# Designing an antibody Fv against a DUF3168 domain-containing protein

The target was a DUF3168 domain-containing protein.

Target sequence: MAIIDYLGIETQIKSILDGDVRTSDNTIQVEPEMMLNPDSCPFIGIYLMSYETMLDTETIGGTSPYLTSLDIDIWCYTFSFENYDGASRRDTLLGNVKEVVKDYKTLNGKVLYWQFGNGEFDNQKNTTGLGFFKGVSLSLQCQIKE

Starting Fv: VH: EVQLQQSGPVLVKPGASVKISCKASGYEFISHRMHWVRQSNGKSLEWIGRIYPKNGLTSYKHNFKDKASLTVDKSSSTAYMELHSLTSEDSAVYYCARNPLMYWGQGTTLTVSS VL: QAVVTQESALTTSPGETVTLTCRSSTGDVGNSYNTNWVQEKPDHLFTGLIAGNSYRVPGVPARFSGSLIGDKAALTITGAQTEDEAIYFCALYAPDIYVFGGGTKLTVL

The two are predicted to dock like this:
């Protein structure tokens, strides 16, 4: 069986967001290494969080395929000098990302299916200047057959 | 009203480089990616690459990675494409288009002639 | 690489409904791509019509609609007008590039 291309799944999510008018005018990066800064916002980052591989006991035909559960986070950040404005625009960005990914039940064939998981909020003051970063995550809990 | 105004026609010899400009107006320039596309022989469209003016991030089609360089000047709301090592195969009309291919410039005709 | 196929030419009459299609050699368009539709009129006048499969660009007449039909993307013109005579390109996005079809010449007689 082919090795799971974890990076390829993240890249597909980036491609989906890049290709839709609701999300494409953002900085969108897979596994970004750069620090948050105002010039990068609005920002969408895609991250691998965890995986768990299990034997699929319903396999027929002599092959023992494995099922992998994969958690992927999509983090959305906005920047504003006004605390409330950043939070409002963060909520809009999250809503747009949610609506776009809903249209791709298999992430263009990269996974069997996925579901939304738990989200988290992250609020940071700008450590190099004035203003505030407002962050929120969207979890995609994917199932993949190895 | 969204407008993309490109620089005028260019005639050059093989081996030269040229820089094509695309001046944007009627919208917030840094908030929208800019694409570059060429049309050869009046039919075929090829996507060349894109740039996000806010941060300068670029992406190119593989066959254009060494051919094209995309930049922006935020202060003048202008996107640029520089084309390198030109050959007759690069003769085409070149367009800028605002993401996602919604509003197009008028085109810049490039003729590479020996 | 994906080959994107469109009808080379279609003829319609004013008031008629016409549908242009866009197919990928790599499979079901709806499972693999976001589709844009672009109109070219004489003197290299390009206008975006549809983005992201079905989003109509602001200012584009309501008679233009985008959809997925079977394994193809489709542009439907409901009540075609003589000014709709043009070449129509689809562009498929994924991954990280656009791939254009060859264009459909629409004639309105």
């Amino acid at each position: 069986m082919a090795i799971i291309d974890y990076l390829g799944i993240e890249t597909q999510i980036k491609s989906i967001l890049d290709g839709d008018v609701r999300t494409s005018d953002n900085t969108i990066q897979v596994e970004p290494e750069m620090m948050l800064n105002p010039d990068s916002c609005p920002f969408i980052g895609i991250y691998l969080m965890s995986y768990e591989t299990m034997l699929d006991t319903e396999t027929i035909g002599g092959t023992s395929p494995y099922l992998t559960s994969l958690d992927i986070d999509i983090w959305c950040y906005t920047f504003s000098f006004e605390n409330y404005d950043g939070a409002s625009r963060r909520d809009t960005l999250l809503g747009n990302v949610k609506e776009v990914v809903k249209d791709y039940k298999t992430l263009n064939g990269k996974v069997l299916y996925w579901q939304f998981g738990n989200g988290e909020f992250d609020n940071q003051k700008n450590t190099t200047g004035l203003g505030f970063f407002k962050g929120v995550s969207l979890s995609l809990q994917c199932q993949i057959k190895e | 009203e969204v407008q993309l105004q490109q620089s005028g026609p260019v005639l050059v010899k093989p081996g030269a480089s040229v820089k094509i400009s695309c001046k944007a107006s009627g919208y917030e320039f840094i908030s929208h990616r800019m694409h570059w596309v060429r049309q050869s022989n009046g039919k075929s469209l090829e996507w060349i690459g894109r740039i996000y003016p806010k941060n300068g991030l670029t992406s190119y089609k593989h066959n254009f990675k060494d051919k094209a360089s995309l930049t922006v000047d935020k202060s003048s709301s202008t996107a640029y494409m520089e084309l390198h090592s030109l050959t007759s195969e690069d003769s085409a009309v070149y367009y800028c288009a605002r993401n996602p291919l919604m509003y197009w410039g008028q085109g810049t005709t490039l003729t590479v002639s020996s | 690489q994906a080959v994107v196929t469109q009808e080379s030419a279609l003829t319609t009459s004013p008031g008629e409904t016409v549908t242009l299609t866009c197919r990928s050699s790599t499979g079901d368009v709806g499972n693999s791509y976001n589709t844009n539709w672009v109109q070219e009129k004489p003197d290299h006048l390009f206008t975006g019509l549809i983005a992201g499969n079905s989003y109509r660009v602001p200012g584009v007449p309501a008679r233009f609609s985008g959809s997925l039909i079977g394994d193809k993307a489709a542009l439907t013109i409901t009540g075609a007008q003589t000014e709709d005579e043009a070449i129509y390109f689809c562009a498929l996005y994924a991954p990280d590039i656009y791939v254009f079809g060859g264009g459909t010449k629409l004639t309105v007689l």

All structures and binding outcomes described here were computed rather than measured.

## Design 1: HC K54R

In CDR-H2, HC K54 lay against target C41 and hydrogen-bonded to its backbone (HC and LC mark the Fv's heavy and light chains, each numbered sequentially). Substituting arginine was predicted to improve binding, and this became the running best. HC R54 kept the hydrogen bond and rested on target P42, so its broader charged tip may have fitted this loop better.

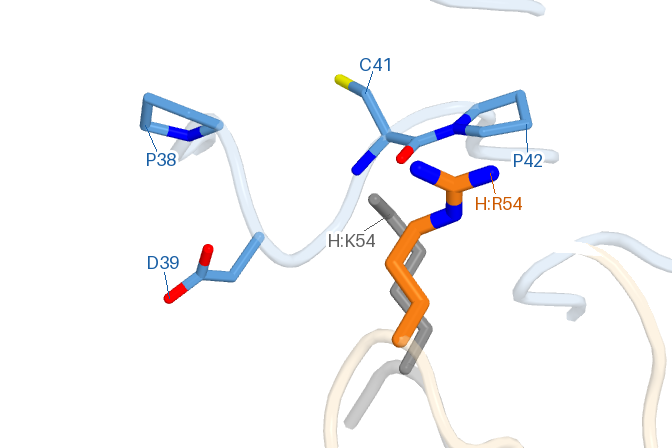
HC K54R near target D39, C41 and P42, with the old side chain gray, the new one orange and target residues blue. Only one of the repeated predictions is pictured each time, with dashes for its possible hydrogen bonds; the description keeps to bonds found in a majority of the models.

## Design 2: LC Y93F

This substitution removed the hydroxyl from LC Y93 in CDR-L3, which touched S15 and D18 on a target helix and hydrogen-bonded to D18. Computed binding went down, so tyrosine stayed. The phenylalanine could not be placed reliably, though the lost hydrogen bond may have mattered in this version of the Fv.

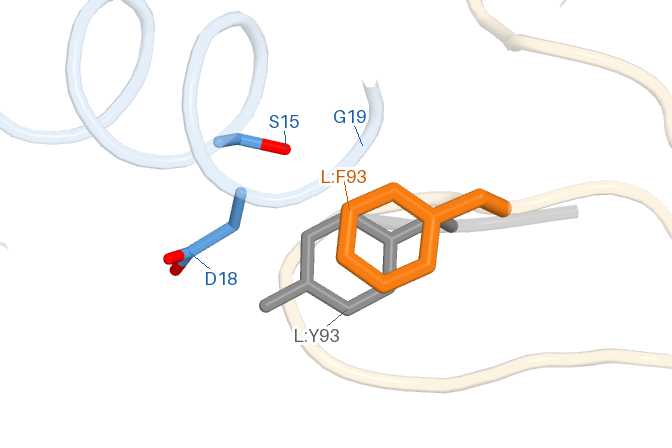
LC Y93F beside target S15, D18 and G19.

## Design 3: HC N55Y

HC N55 in CDR-H2, hydrogen-bonded to T27 on a target strand, became tyrosine. Computed binding fell sharply, and the substitution was dropped. The new side chain's position was uncertain, but a large ring probably could not fit where the short amide had reached T27.

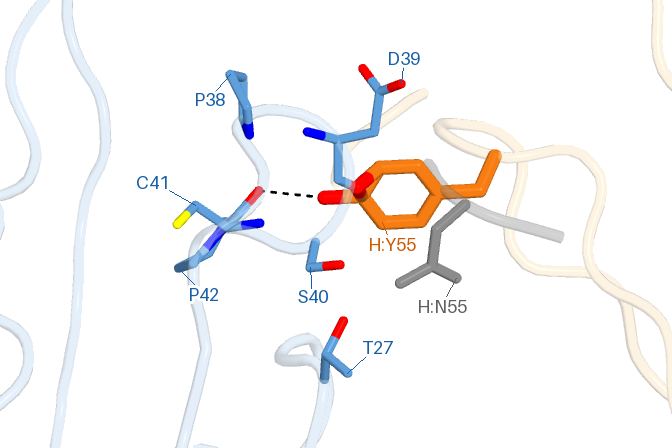
HC N55Y with target T27 and P38 through P42.

## Design 4: HC R33E

In CDR-H1, HC R33 formed a salt bridge with target D18 and hydrogen-bonded to the backbone of target S24 and N26, while its own backbone bonded to target D25. Glutamate here was predicted to impair binding severely and was rejected. No dependable geometry emerged, but reversing the charge likely turned attraction to D18 into repulsion.

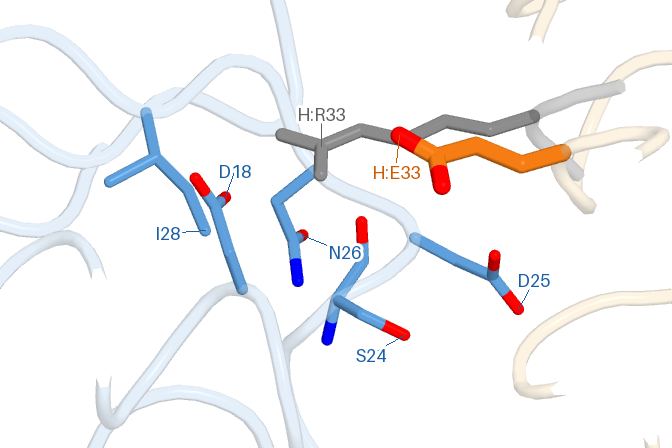
HC R33E among target D18, S24, D25 and N26.

## Design 5: HC N99D

Aspartate replaced HC N99 in CDR-H3, which hydrogen-bonded to target S24 and D25. Computed binding went down steeply, leaving the running best unchanged. The new contacts were unclear. Aspartate has nearly the same shape as asparagine, so the likely trouble was trading a hydrogen-bond donor for a negative charge beside D25.

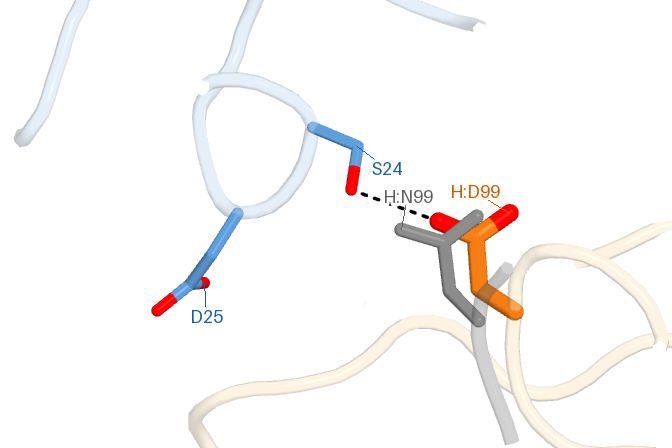
HC N99D next to target S24 and D25.

## Design 6: HC R54T

HC R54, which bonded to the backbone of target C41 and leaned on target P42, became threonine. This was predicted to impair binding, so arginine remained. Threonine had no well-defined placement, and it may have been too short to reach the loop that both lysine and arginine had touched.

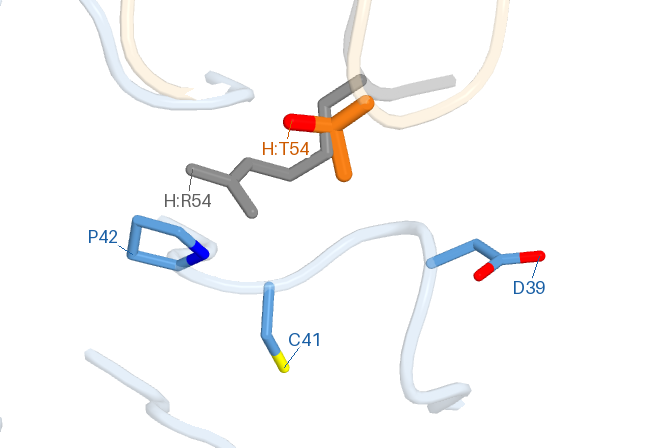
HC R54T near target D39, C41 and P42.

## Design 7: HC R33K

Lysine took the place of HC R33, the salt-bridge partner of target D18 and a hydrogen-bond partner of the target's S24 to N26 loop. Computed binding went up, and HC R33K joined HC K54R in the running best.

HC K33 preserved the salt bridge and those hydrogen bonds, although arginine's packing against target S24 was gone. Elsewhere, HC R54 lost its bond to target C41. A positive charge appeared to suit this acidic site, but the contacts did not explain why lysine did better.

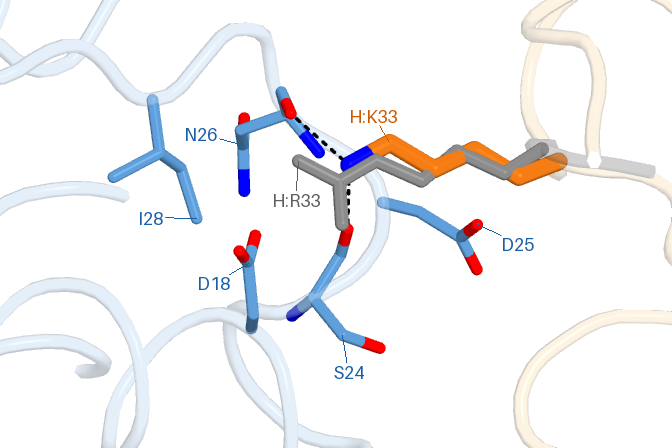
HC R33K among target D18, S24, D25 and N26.

## Design 8: LC Y93F

With HC K33 in place, LC Y93 touched target S15, D18 and G19 and still hydrogen-bonded to D18. Changing it to phenylalanine left computed binding about the same, and tyrosine was retained. LC F93 lay against D18 and G19 without the hydrogen bond. The contrast with design 2 suggested that the hydroxyl's value depended on the surrounding interface.

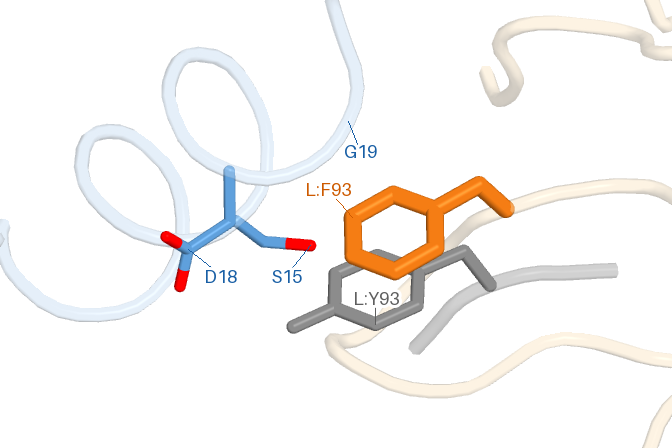
LC Y93F with target S15, D18 and G19.

## Design 9: HC N99S

HC N99, which hydrogen-bonded to target S24 and D25 and also pressed against D25, was shortened to serine. The substitution was predicted to impair binding and was set aside. HC S99 kept the hydrogen bonds but lost the packing, which suggested that asparagine contributed by filling space too.

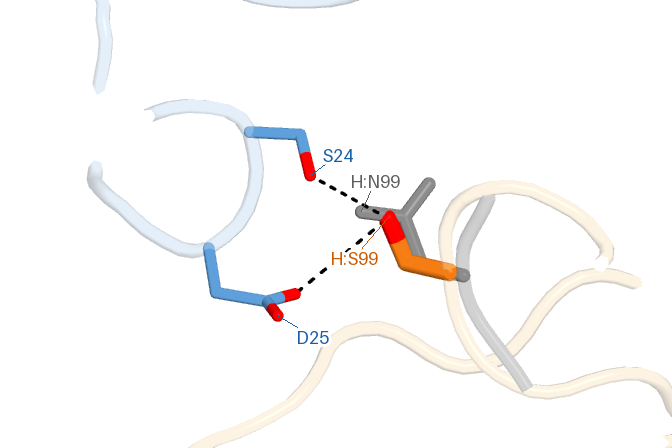
HC N99S beside target S24 and D25.

## Design 10: HC P100L

In CDR-H3, HC P100 rested on target V21. With leucine there, computed binding went up, and HC P100L was added to the running best. HC L100 still touched V21 and also reached target G19 and S24. The larger hydrophobic side chain probably covered this patch more fully, and removing proline's backbone constraint may also have helped.

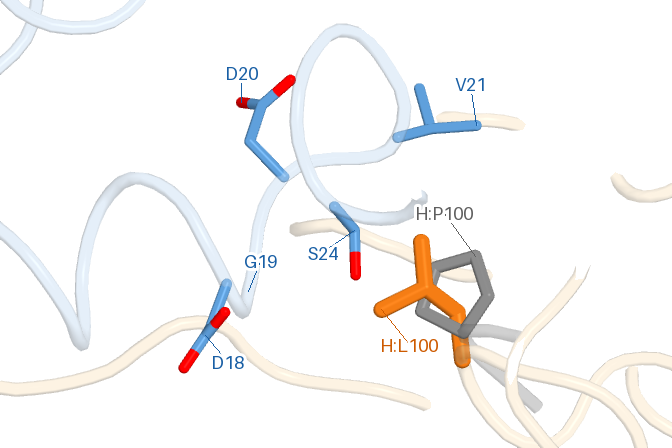
HC P100L near target G19, V21 and S24.

## Design 11: HC Y52F

HC Y52 in CDR-H2 lay along target N26 and T27 and hydrogen-bonded to the backbone of target D25. Phenylalanine was predicted to make little difference to binding and was not adopted. HC F52 lost the hydrogen bond but touched D25, N26 and T27, so the ring seemed sufficient here.

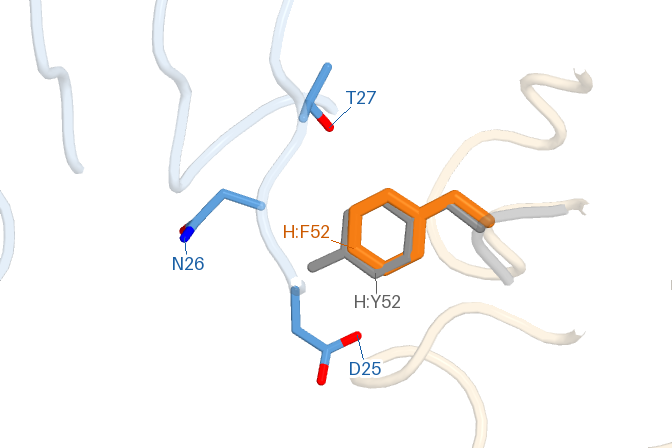
HC Y52F alongside target D25, N26 and T27.

## Design 12: LC Y93F

Phenylalanine replaced LC Y93 again, now in an Fv carrying HC L100. The tyrosine had contacted target S15, D18 and G19, with a hydrogen bond to D18. Computed binding held roughly steady, and the running best kept tyrosine. LC F93 touched the same residues, suggesting that ring packing was enough in this setting.

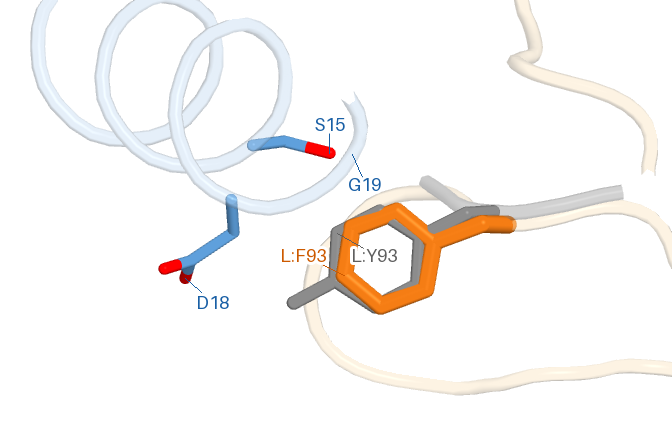
LC Y93F near target S15, D18 and G19.

## Design 13: LC S32N

LC S32 in CDR-L1, which only grazed target Q12 and N108, became asparagine. Predicted binding was essentially unchanged, so serine stayed. LC N32 made the same faint contacts, probably too peripheral for a swap between small polar residues to matter.

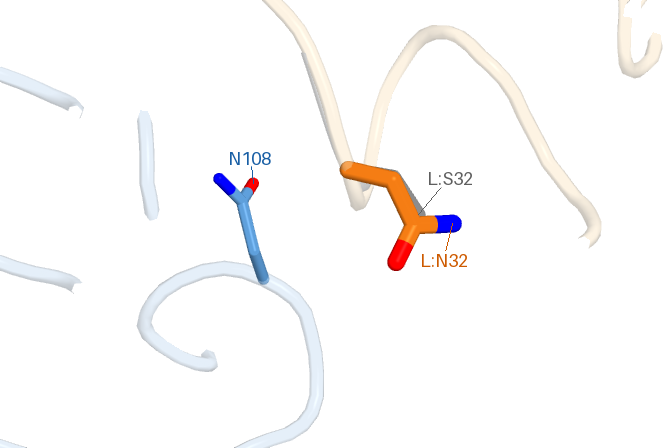
LC S32N beside target N108.

## Design 14: LC Y33Q

Its CDR-L1 neighbor LC Y33, in light contact with target N108, was changed to glutamine. Computed binding hardly moved, and the substitution was not carried forward. LC Q33 had no consistent contact with the target, implying that the ring had contributed little.

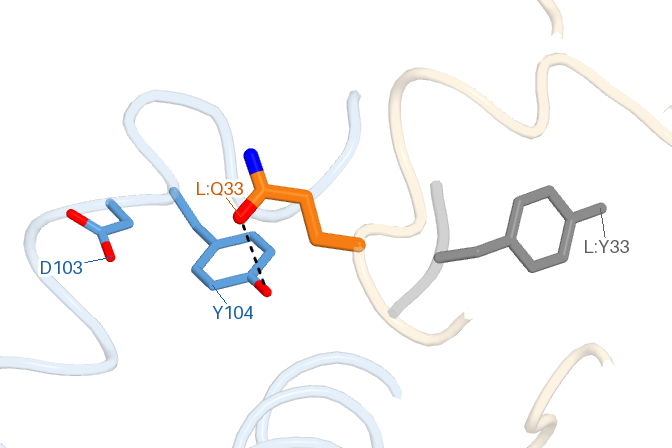
LC Y33Q with target D103 and Y104.

## Design 15: HC N55Y

Tyrosine again replaced HC N55, still hydrogen-bonded to target T27, this time alongside HC K33 and HC L100. It was predicted to impair binding greatly, and asparagine remained. As in design 3, the ring's position could not be trusted. A large loss in both settings pointed to a local cause, perhaps crowding or loss of the T27 bond.

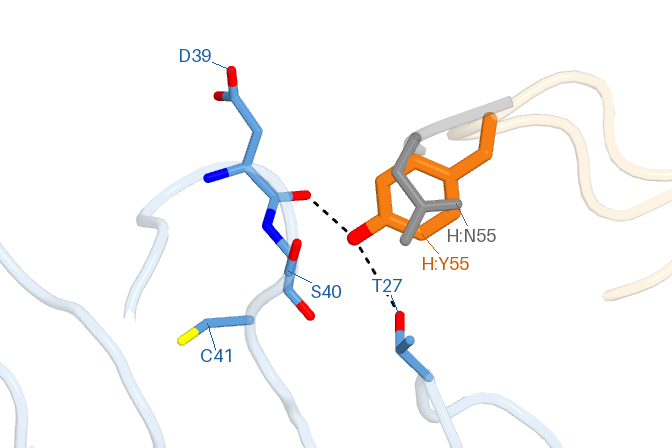
HC N55Y near target T27, D39, S40 and C41.

## Design 16: LC N31T

In CDR-L1, LC N31 brushed target N108 and G109. Substituting threonine had no clear effect on computed binding, and the running best stood. LC T31 skimmed only N108, consistent with a position at the rim of the interface.

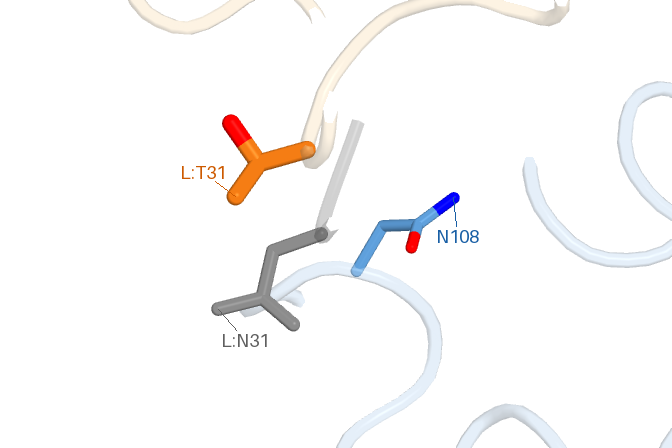
LC N31T next to target N108.

## Design 17: HC M102G

Glycine replaced HC M102 in CDR-H3, removing a side chain that made marginal contact with target V21. Computed binding stayed about level, and methionine was kept. HC G102 made no lasting target contact. The loss may have cost little because HC L100 and LC Y55 already covered V21.

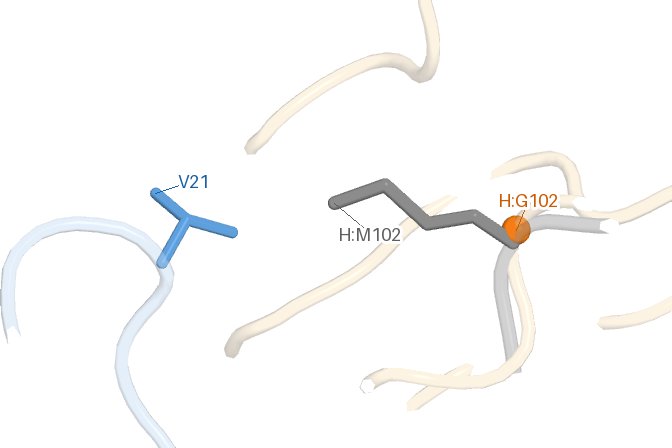
HC M102G beside target V21.

## The best design

The overall best was design 10, carrying HC R33K, HC K54R and HC P100L. It was predicted to bind far better than the starting Fv, with moderate confidence in the modelled interface.

Its sequence: VH: EVQLQQSGPVLVKPGASVKISCKASGYEFISHKMHWVRQSNGKSLEWIGRIYPRNGLTSYKHNFKDKASLTVDKSSSTAYMELHSLTSEDSAVYYCARNLLMYWGQGTTLTVSS VL: QAVVTQESALTTSPGETVTLTCRSSTGDVGNSYNTNWVQEKPDHLFTGLIAGNSYRVPGVPARFSGSLIGDKAALTITGAQTEDEAIYFCALYAPDIYVFGGGTKLTVL

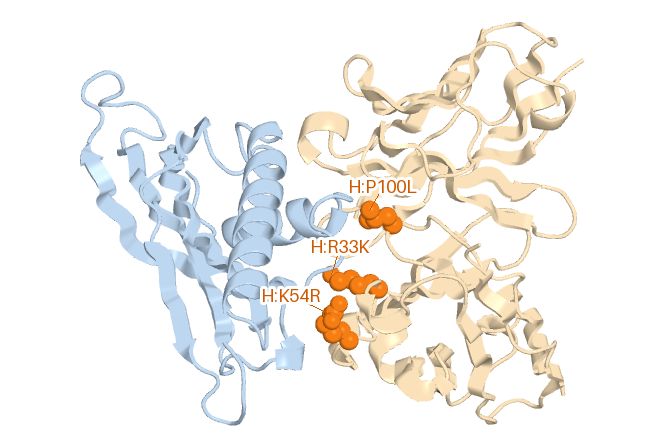
The whole complex, with the target pale blue, the Fv pale orange and the side chains of HC K33, HC R54 and HC L100 as orange spheres.

## What this target wants from a binder

The predictions favored careful matching of charge and hydrogen bonds around target D18 and the stretch from S24 to T27. That meant a positive residue at HC 33, preferably lysine, and neutral asparagines at HC 55 and HC 99. Arginine did best at HC 54, where it ended up against target D39, and leucine beat proline at HC 100, over target V21.

Aromatic rings suited HC 52 and LC 93. Their hydroxyls were individually dispensable in the best design, although tyrosine was the safer choice at LC 93. The substitutions tried at LC 31 to 33 and HC 102 made little difference.

The predictions argued most strongly against acidic residues at HC 33 or HC 99 and a bulky ring at HC 55. They also disfavored shortening HC 54 to threonine or HC 99 to serine.